Substitutions in a minibinder against a DUF2218 domain-containing protein

The target is a DUF2218 domain-containing protein from unclassified Roseateles.

Target sequence: MLKSQASVATPMAEQFLFKLAKHFAKKIPVQQESHQAQLRFEFGDCRMSIAGEGESLALVFDCETPDAATQQRLHWVLDAHLELLTRREPLRPVWRALES

Starting binder: MSERDRRRIFRRLLRAARRVRRLIRRVRDPDVRRIAERLYRRVMRLLREAEDGEGSARALELAGQLLRLIKFLVN

Predicted complex (target, then binder):
Amino acid sequence: MLKSQASVATPMAEQFLFKLAKHFAKKIPVQQESHQAQLRFEFGDCRMSIAGEGESLALVFDCETPDAATQQRLHWVLDAHLELLTRREPLRPVWRALES
Amino acid sequence: MSERDRRRIFRRLLRAARRVRRLIRRVRDPDVRRIAERLYRRVMRLLREAEDGEGSARALELAGQLLRLIKFLVN
């Protein structure tokens, strides 16, 4: 399993998490709590969570996929949906691979 | 990949792209449509590159992945 993470600094992190979770719930299984959500894609998993406080508030995406091709596919899905949500001021995640 | 296989895959993806274009035309949300249209232009650019033979196997695979992304985005 390959792991990756992105962190998006925004004062809207909680609102974005809520909106993204609601959107994905129409298409895939989602387990949502107030400050985190698990997105269960057929090709991988992503956990969204809130990190930091005040000026350091961020929406964090933790992804786990079986291979590099599905990892890129998941990043593209998340990038596109975040862009949709933030159209006035696009926030593009910078993905980094994590060692296990 | 043989040239015959490349042309067969190219034609299949071109048909899929035309079906996806019809889905995009039905999108009511202008923001979703704008993003999908930008991704669609990237698909068509990749298909043109593959038709010309340069980097064709990678371009065809990437175009297919983008078509799946667009379908997920608009449905």
């Amino acid at each position: 399993m390959l792991k990756s993470q992105a962190s998006v600094a925004t004062p809207m992190a909680e609102q974005f998490l809520f909106k993204l979770a609601k959107h994905f719930a129409k298409k895939i299984p989602v387990q949502q709590e107030s400050h985190q959500a698990q997105l269960r894609f057929e090709f991988g998993d992503c956990r969204m969570s809130i990190a930091g406080e005040g000026e350091s508030l961020a929406l964090v995406f933790d992804c786990e996929t079986p291979d590099a091709a599905t990892q890129q596919r998941l990043h593209w899905v998340l990038d596109a949906h975040l862009e949709l949500l933030t159209r006035r001021e696009p926030l593009r995640p910078v993905w980094r691979a994590l060692e296990s | 990949m043989s040239e015959r296989d490349r042309r067969r895959i190219f034609r299949r993806l071109l048909r899929a792209a035309r079906r996806v274009r019809r889905l995009i035309r039905r999108v009511r949300d202008p923001d979703v449509r704008r993003i999908a249209e930008r991704l669609y232009r990237r698909v068509m650019r990749l298909l043109r590159e593959a038709e010309d033979g340069e980097g064709s196997a990678r371009a065809l695979e990437l175009a297919g992945q983008l078509l799946r992304l667009i379908k997920f985005l608009v449905n």

Every structure and binding effect here is computed, and none is measured.

The first step logs valine 32 to threonine, in the binder's second helix. Predicted affinity for the target: about the same. Val32 rests against target Leu84. Threonine has a similar shape, with a hydroxyl in place of a methyl, but the variant cannot be placed reliably enough to tell whether that contact survives. The starting design remains the template, the best design so far and the basis for the next substitution.

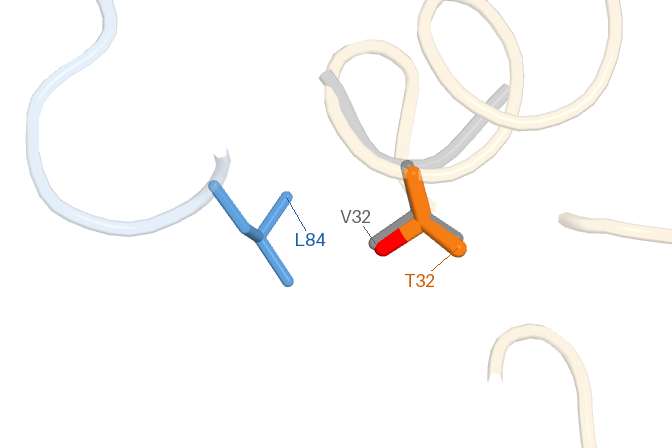
Valine 32 (gray) to threonine (orange), with target Leu84 (blue). Only one of the repeated predictions is pictured each time, with dashes for its possible hydrogen bonds; only those that persist from model to model count as bonds in the text.

With arginine 38 to methionine, also in helix 2, predicted binding weakens. Arg38 forms a salt bridge with target Glu83 while lying near the like charge of target Arg92. The variant's pose is uncertain, but a neutral side chain presumably loses more in attraction than it saves in repulsion. Arg38 stays.

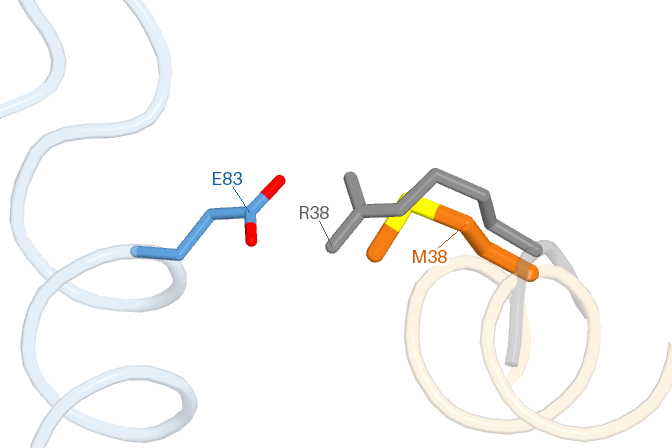
Arginine 38 to methionine, beside target Glu83.

The interaction made by the leucine 73 to alanine variant, altered in helix 3, is predicted to lose strength against the template. Leu73 only grazes target Lys27 and His81. Alanine would have even less reach, though no dependable pose confirms this explanation. The substitution is dropped.

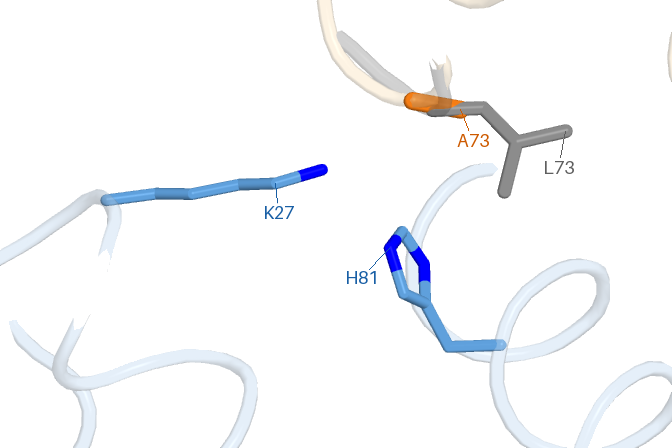
Leucine 73 to alanine, laid onto the template's pose, with target Lys27 and His81.

Introduced into the binder, leucine 73 to lysine lowers the expected affinity. The variant has no settled placement. A positive charge where leucine brushed target Lys27 and His81 may be repelled by the target's lysine. The template is unchanged.

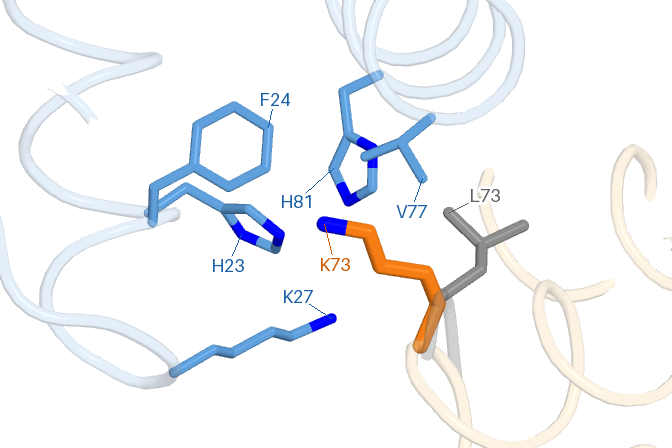
Leucine 73 to lysine, laid onto the template's pose, with target His23, Phe24, Lys27, Val77 and His81.

The next step logs leucine 69 to arginine, in helix 3. Computed affinity: worse. Leu69 lies against Trp76 and Val77 on a target helix. Where arginine would sit is unclear, but burying a long, charged side chain on this hydrophobic patch is probably costly. It is not kept.

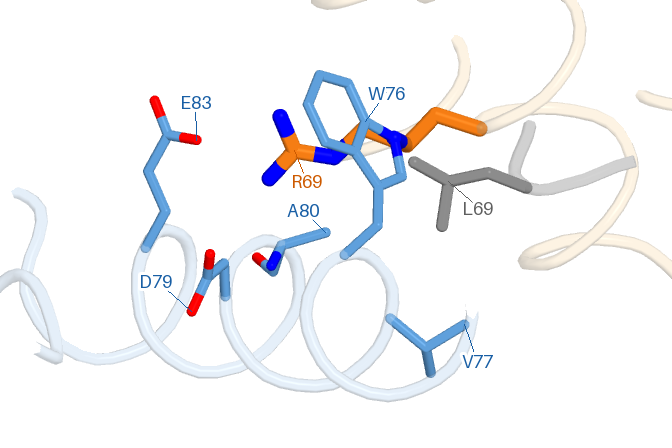
Leucine 69 to arginine, with target Trp76, Val77, Asp79, Ala80 and Glu83.

With arginine 38 to glutamate, modelled binding weakens. The pose is unresolved, but reversing the charge would turn the salt bridge with target Glu83 into a repulsion. Together with the methionine result, this suggests that the positive charge matters, and the template keeps it.

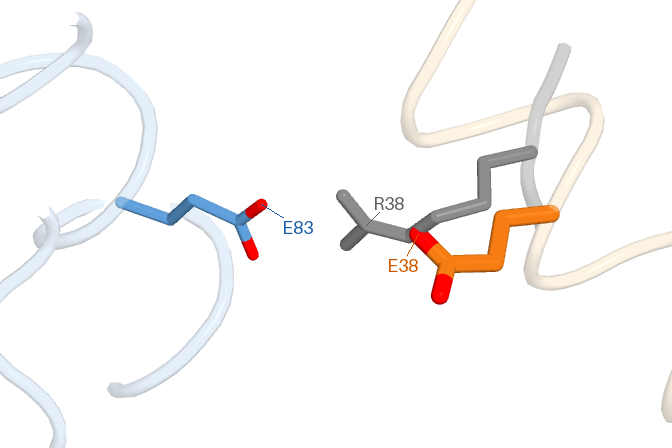
Arginine 38 to glutamate, beside target Glu83.

The leucine 69 to tryptophan variant makes a weaker predicted interaction than the template and is set aside. No trustworthy pose emerges. Tryptophan is largely hydrophobic, so the likelier problem is bulk in the space leucine occupies against target Trp76 and Val77.

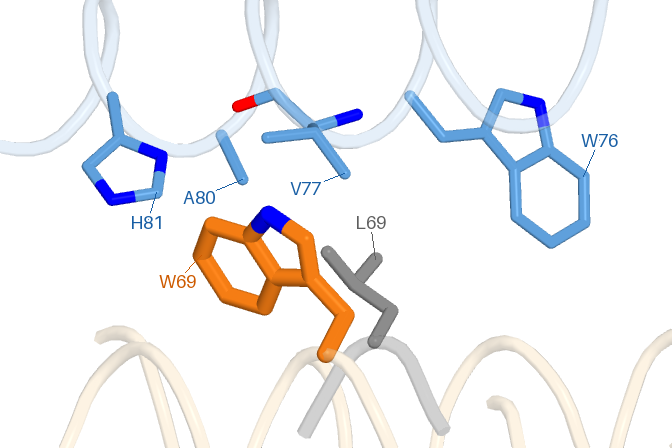
Leucine 69 to tryptophan, with target Trp76, Val77, Ala80 and His81.

Introduced into the binder, leucine 73 to phenylalanine greatly improves the predicted affinity. Where leucine only skimmed target Lys27 and His81, Phe73 packs against target Ala80, His81 and Leu84 and makes a backbone hydrogen bond with Lys27. Binder Gln65 also gains contact with target Ala69. The broad, flat ring appears to cover a stretch of target helix that leucine left underused. This variant becomes the template.

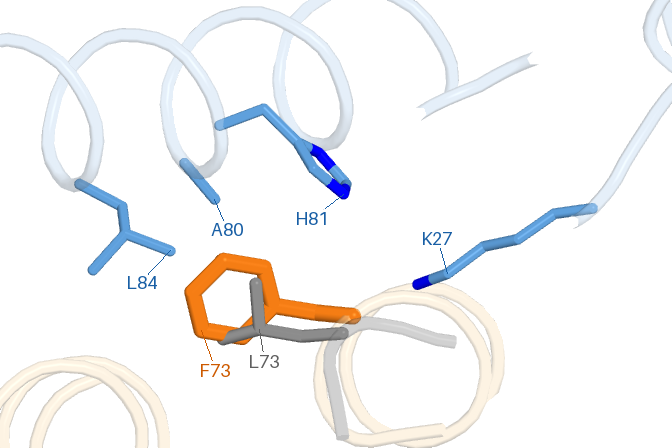
Leucine 73 to phenylalanine, with target Lys27, Ala80, His81 and Leu84.

The following step logs phenylalanine 72 to isoleucine, next door in helix 3. Expected affinity: far worse. Phe72 nestles among target Phe24, Lys27, Ile28, Phe41, Val77 and His81, with a backbone hydrogen bond to Lys27. Ile72 keeps only the packing on Phe24 and Lys27, and its backbone bond goes to target His23.

The binder also shifts. Its Asp29 and Arg58 gain salt bridges with target Arg87 and Asp67, respectively, and its Ile35 meets target Ala80. Meanwhile its Glu61 and Gln65 leave target Ala69, and its Leu62 leaves target Trp76. The new contacts apparently cannot make up for a ring seated in this partly aromatic pocket. Phe72 stays.

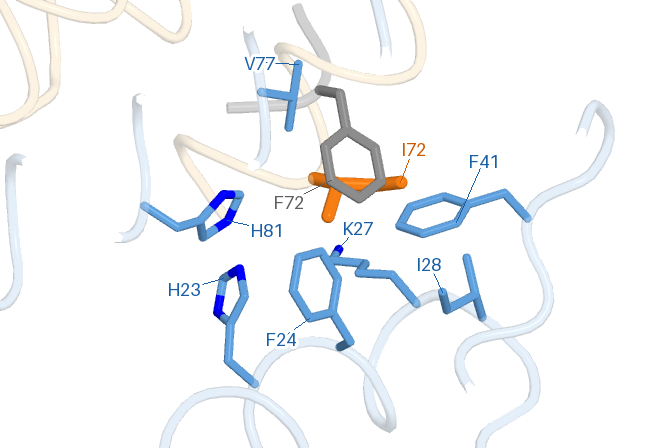
Phenylalanine 72 to isoleucine, with target His23, Phe24, Lys27, Ile28, Phe41, Val77 and His81.

With aspartate 31 to serine, in helix 2, predicted binding weakens sharply. Asp31 lies against Arg87 in a target loop and forms a salt bridge with it. The variant cannot be positioned with confidence, but losing that charge pair is a plausible cause. The template retains Asp31.

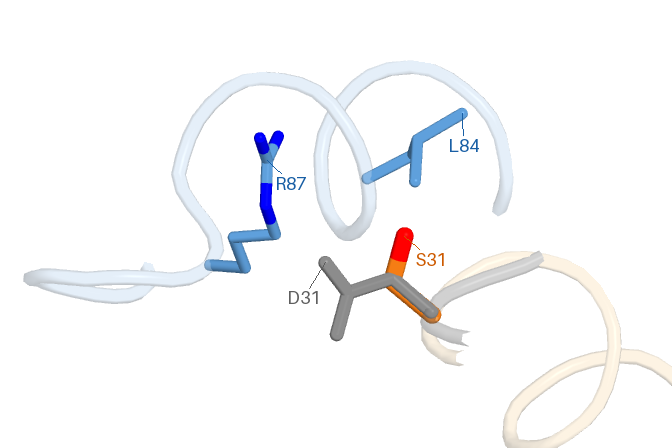
Aspartate 31 to serine, laid onto the template's pose, with target Leu84 and Arg87.

The modelled interaction of the phenylalanine 73 to glycine variant is much weaker than the template's. The binder adopts a different pose, in which Gly73 merely brushes target Trp76. This position's packing on target Ala80, His81 and Leu84 is gone, as is its backbone bond to Lys27. Loss of the ring probably explains this, and glycine may also loosen the helix. Phe73 is kept.

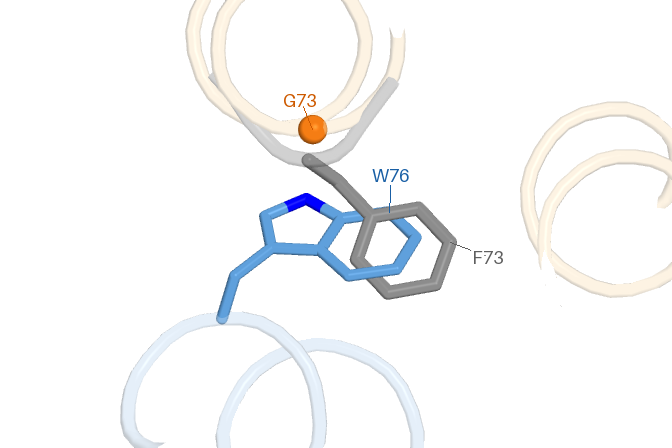
Phenylalanine 73 to glycine, with the earlier binder laid onto the new pose and target Trp76 drawn.

Introduced into helix 3, glutamate 61 to valine improves the computed affinity. Glu61 packs against target Ala69, whereas Val61 hardly reaches it, so the contacts do not explain the gain. Shedding a charge at the interface's edge may make it easier to displace water. Val61 joins Phe73 in the template.

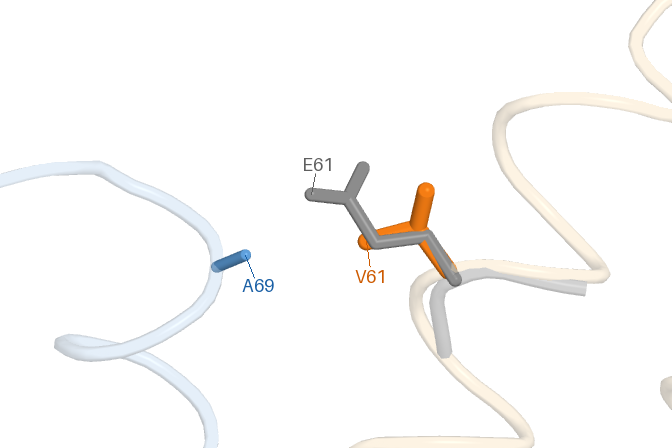
Glutamate 61 to valine, beside target Ala69.

Next logged is leucine 69 to valine. Predicted affinity: improved. Val69 keeps leucine's contacts with target Trp76 and Val77 and adds target Arg73. A compact hydrophobic side chain may let the helices fit more closely, which agrees with the losses for arginine and tryptophan. Val69 is carried forward.

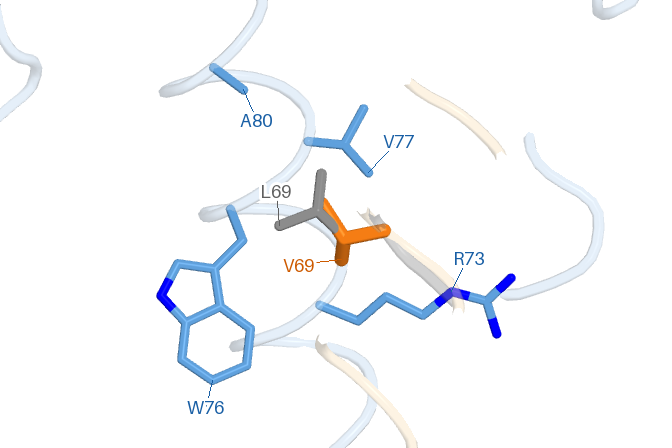
Leucine 69 to valine, with target Arg73, Trp76, Val77 and Ala80.

With arginine 68 to lysine, in helix 3, expected binding falls steeply. Arg68 packs against target Arg73 despite their like charges, while Lys68 finds no lasting partner. Binder Leu62 loses target Gln72, binder Gln65 loses target Ala69, and binder Phe73 loses its backbone bond to target Lys27. The flat guanidinium groups of arginines can stack, so shape may count for more than charge here. Arg68 stays.

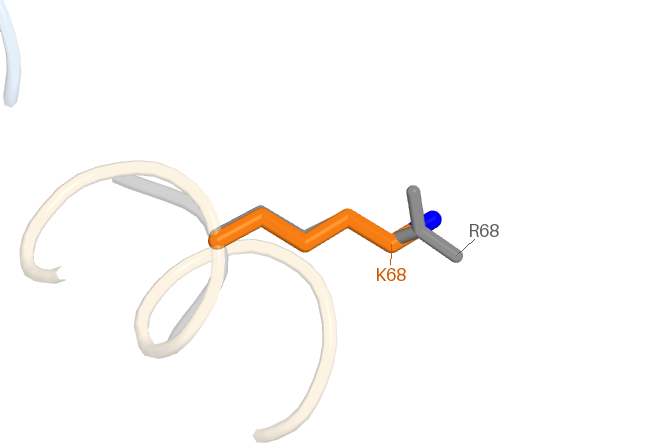
Arginine 68 to lysine, with the earlier binder laid onto the new pose and no target residue near enough to draw.

The interaction made by the valine 32 to tryptophan variant is predicted to lose much of the template's strength. Trp32 keeps valine's contact with target Leu84 and also reaches target His23, but binder Asn75 loses its backbone hydrogen bond to target Lys27. Since similarly sized threonine was tolerated, the large ring may be crowding the binder's C-terminal end. Val32 remains.

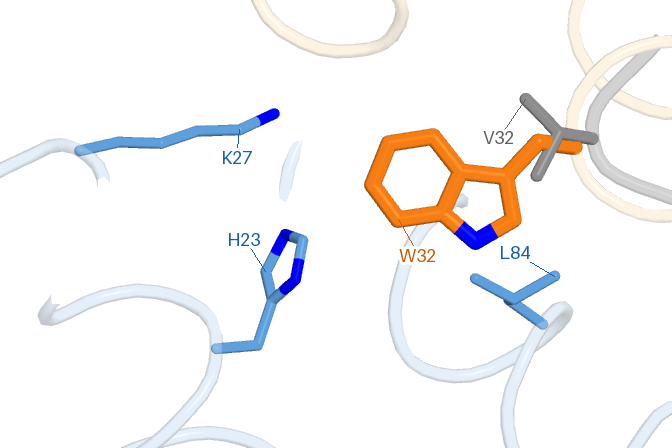
Valine 32 to tryptophan, with target His23, Lys27 and Leu84.

Introduced into helix 3, leucine 66 to phenylalanine severely compromises the modelled affinity. Both side chains lie against target Trp76, and the visible loss is binder Leu62's contact with target Gln72. That hardly explains so large a drop, though the ring may disturb nearby packing. The template keeps Leu66.

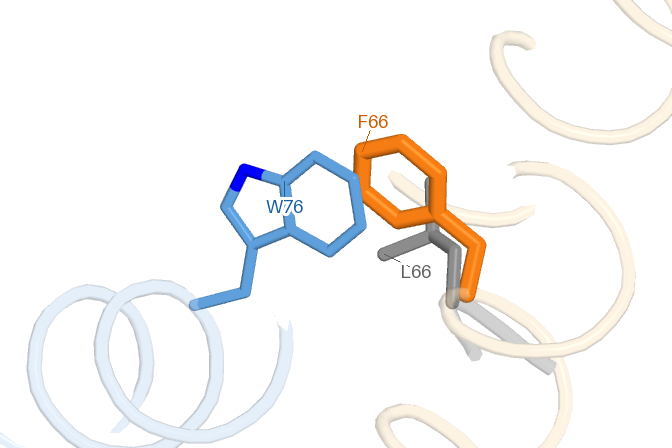
Leucine 66 to phenylalanine, beside target Trp76.

Another step logs valine 69 to isoleucine. Predicted affinity: far worse. Val69 fits against target Arg73, Trp76 and Val77, whereas the variant has no reliable pose. Size alone is an incomplete explanation, since equally large leucine could pack here. Isoleucine's extra carbon on a side chain branched near the backbone may fit poorly. Val69 stays.

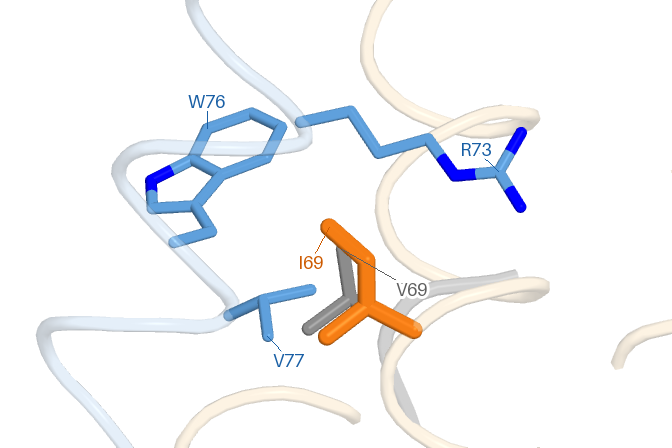
Valine 69 to isoleucine, laid onto the template's pose, with target Arg73, Trp76 and Val77.

The best design carries glutamate 61 to valine, leucine 69 to valine and leucine 73 to phenylalanine. It is predicted to bind far better than the start, and its interface is modelled with confidence.

Final binder: MSERDRRRIFRRLLRAARRVRRLIRRVRDPDVRRIAERLYRRVMRLLREAEDGEGSARALVLAGQLLRVIKFFVN

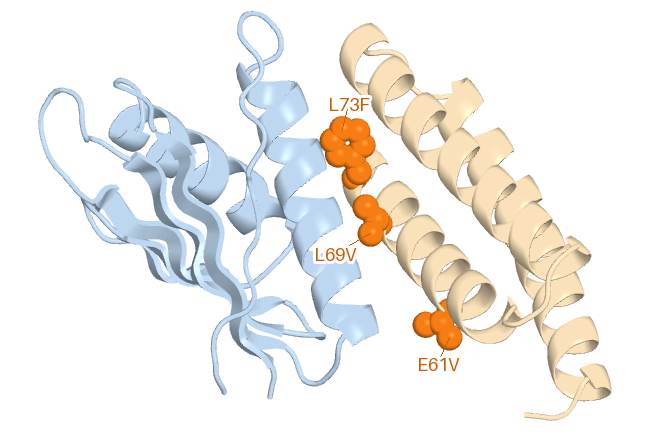
The final complex, with the target pale blue, the binder pale orange and the side chains that differ from the start as orange spheres.

Against this target, the predictions favor neighboring aromatic rings at the end of binder helix 3: Phe72 in the pocket around target Phe24, Ile28 and Phe41, and Phe73 across target Ala80, His81 and Leu84. Around target Trp76 they favor aliphatic side chains, with a compact valine at binder position 69 and leucine at 66, alongside the untested Leu62. Valine is preferred to glutamate at binder position 61, and arginine to lysine at 68, opposite target Arg73.

On helix 2, they favor complementary charges, with binder Asp31 facing target Arg87 and binder Arg38 facing target Glu83, while a small residue at 32 and the untested Ile35 cover target Leu84. In the binder, they argue against removing either ring or either salt bridge, adding bulk at 32 or 66, replacing Val69 with anything larger, and placing a positive charge at 69 or 73.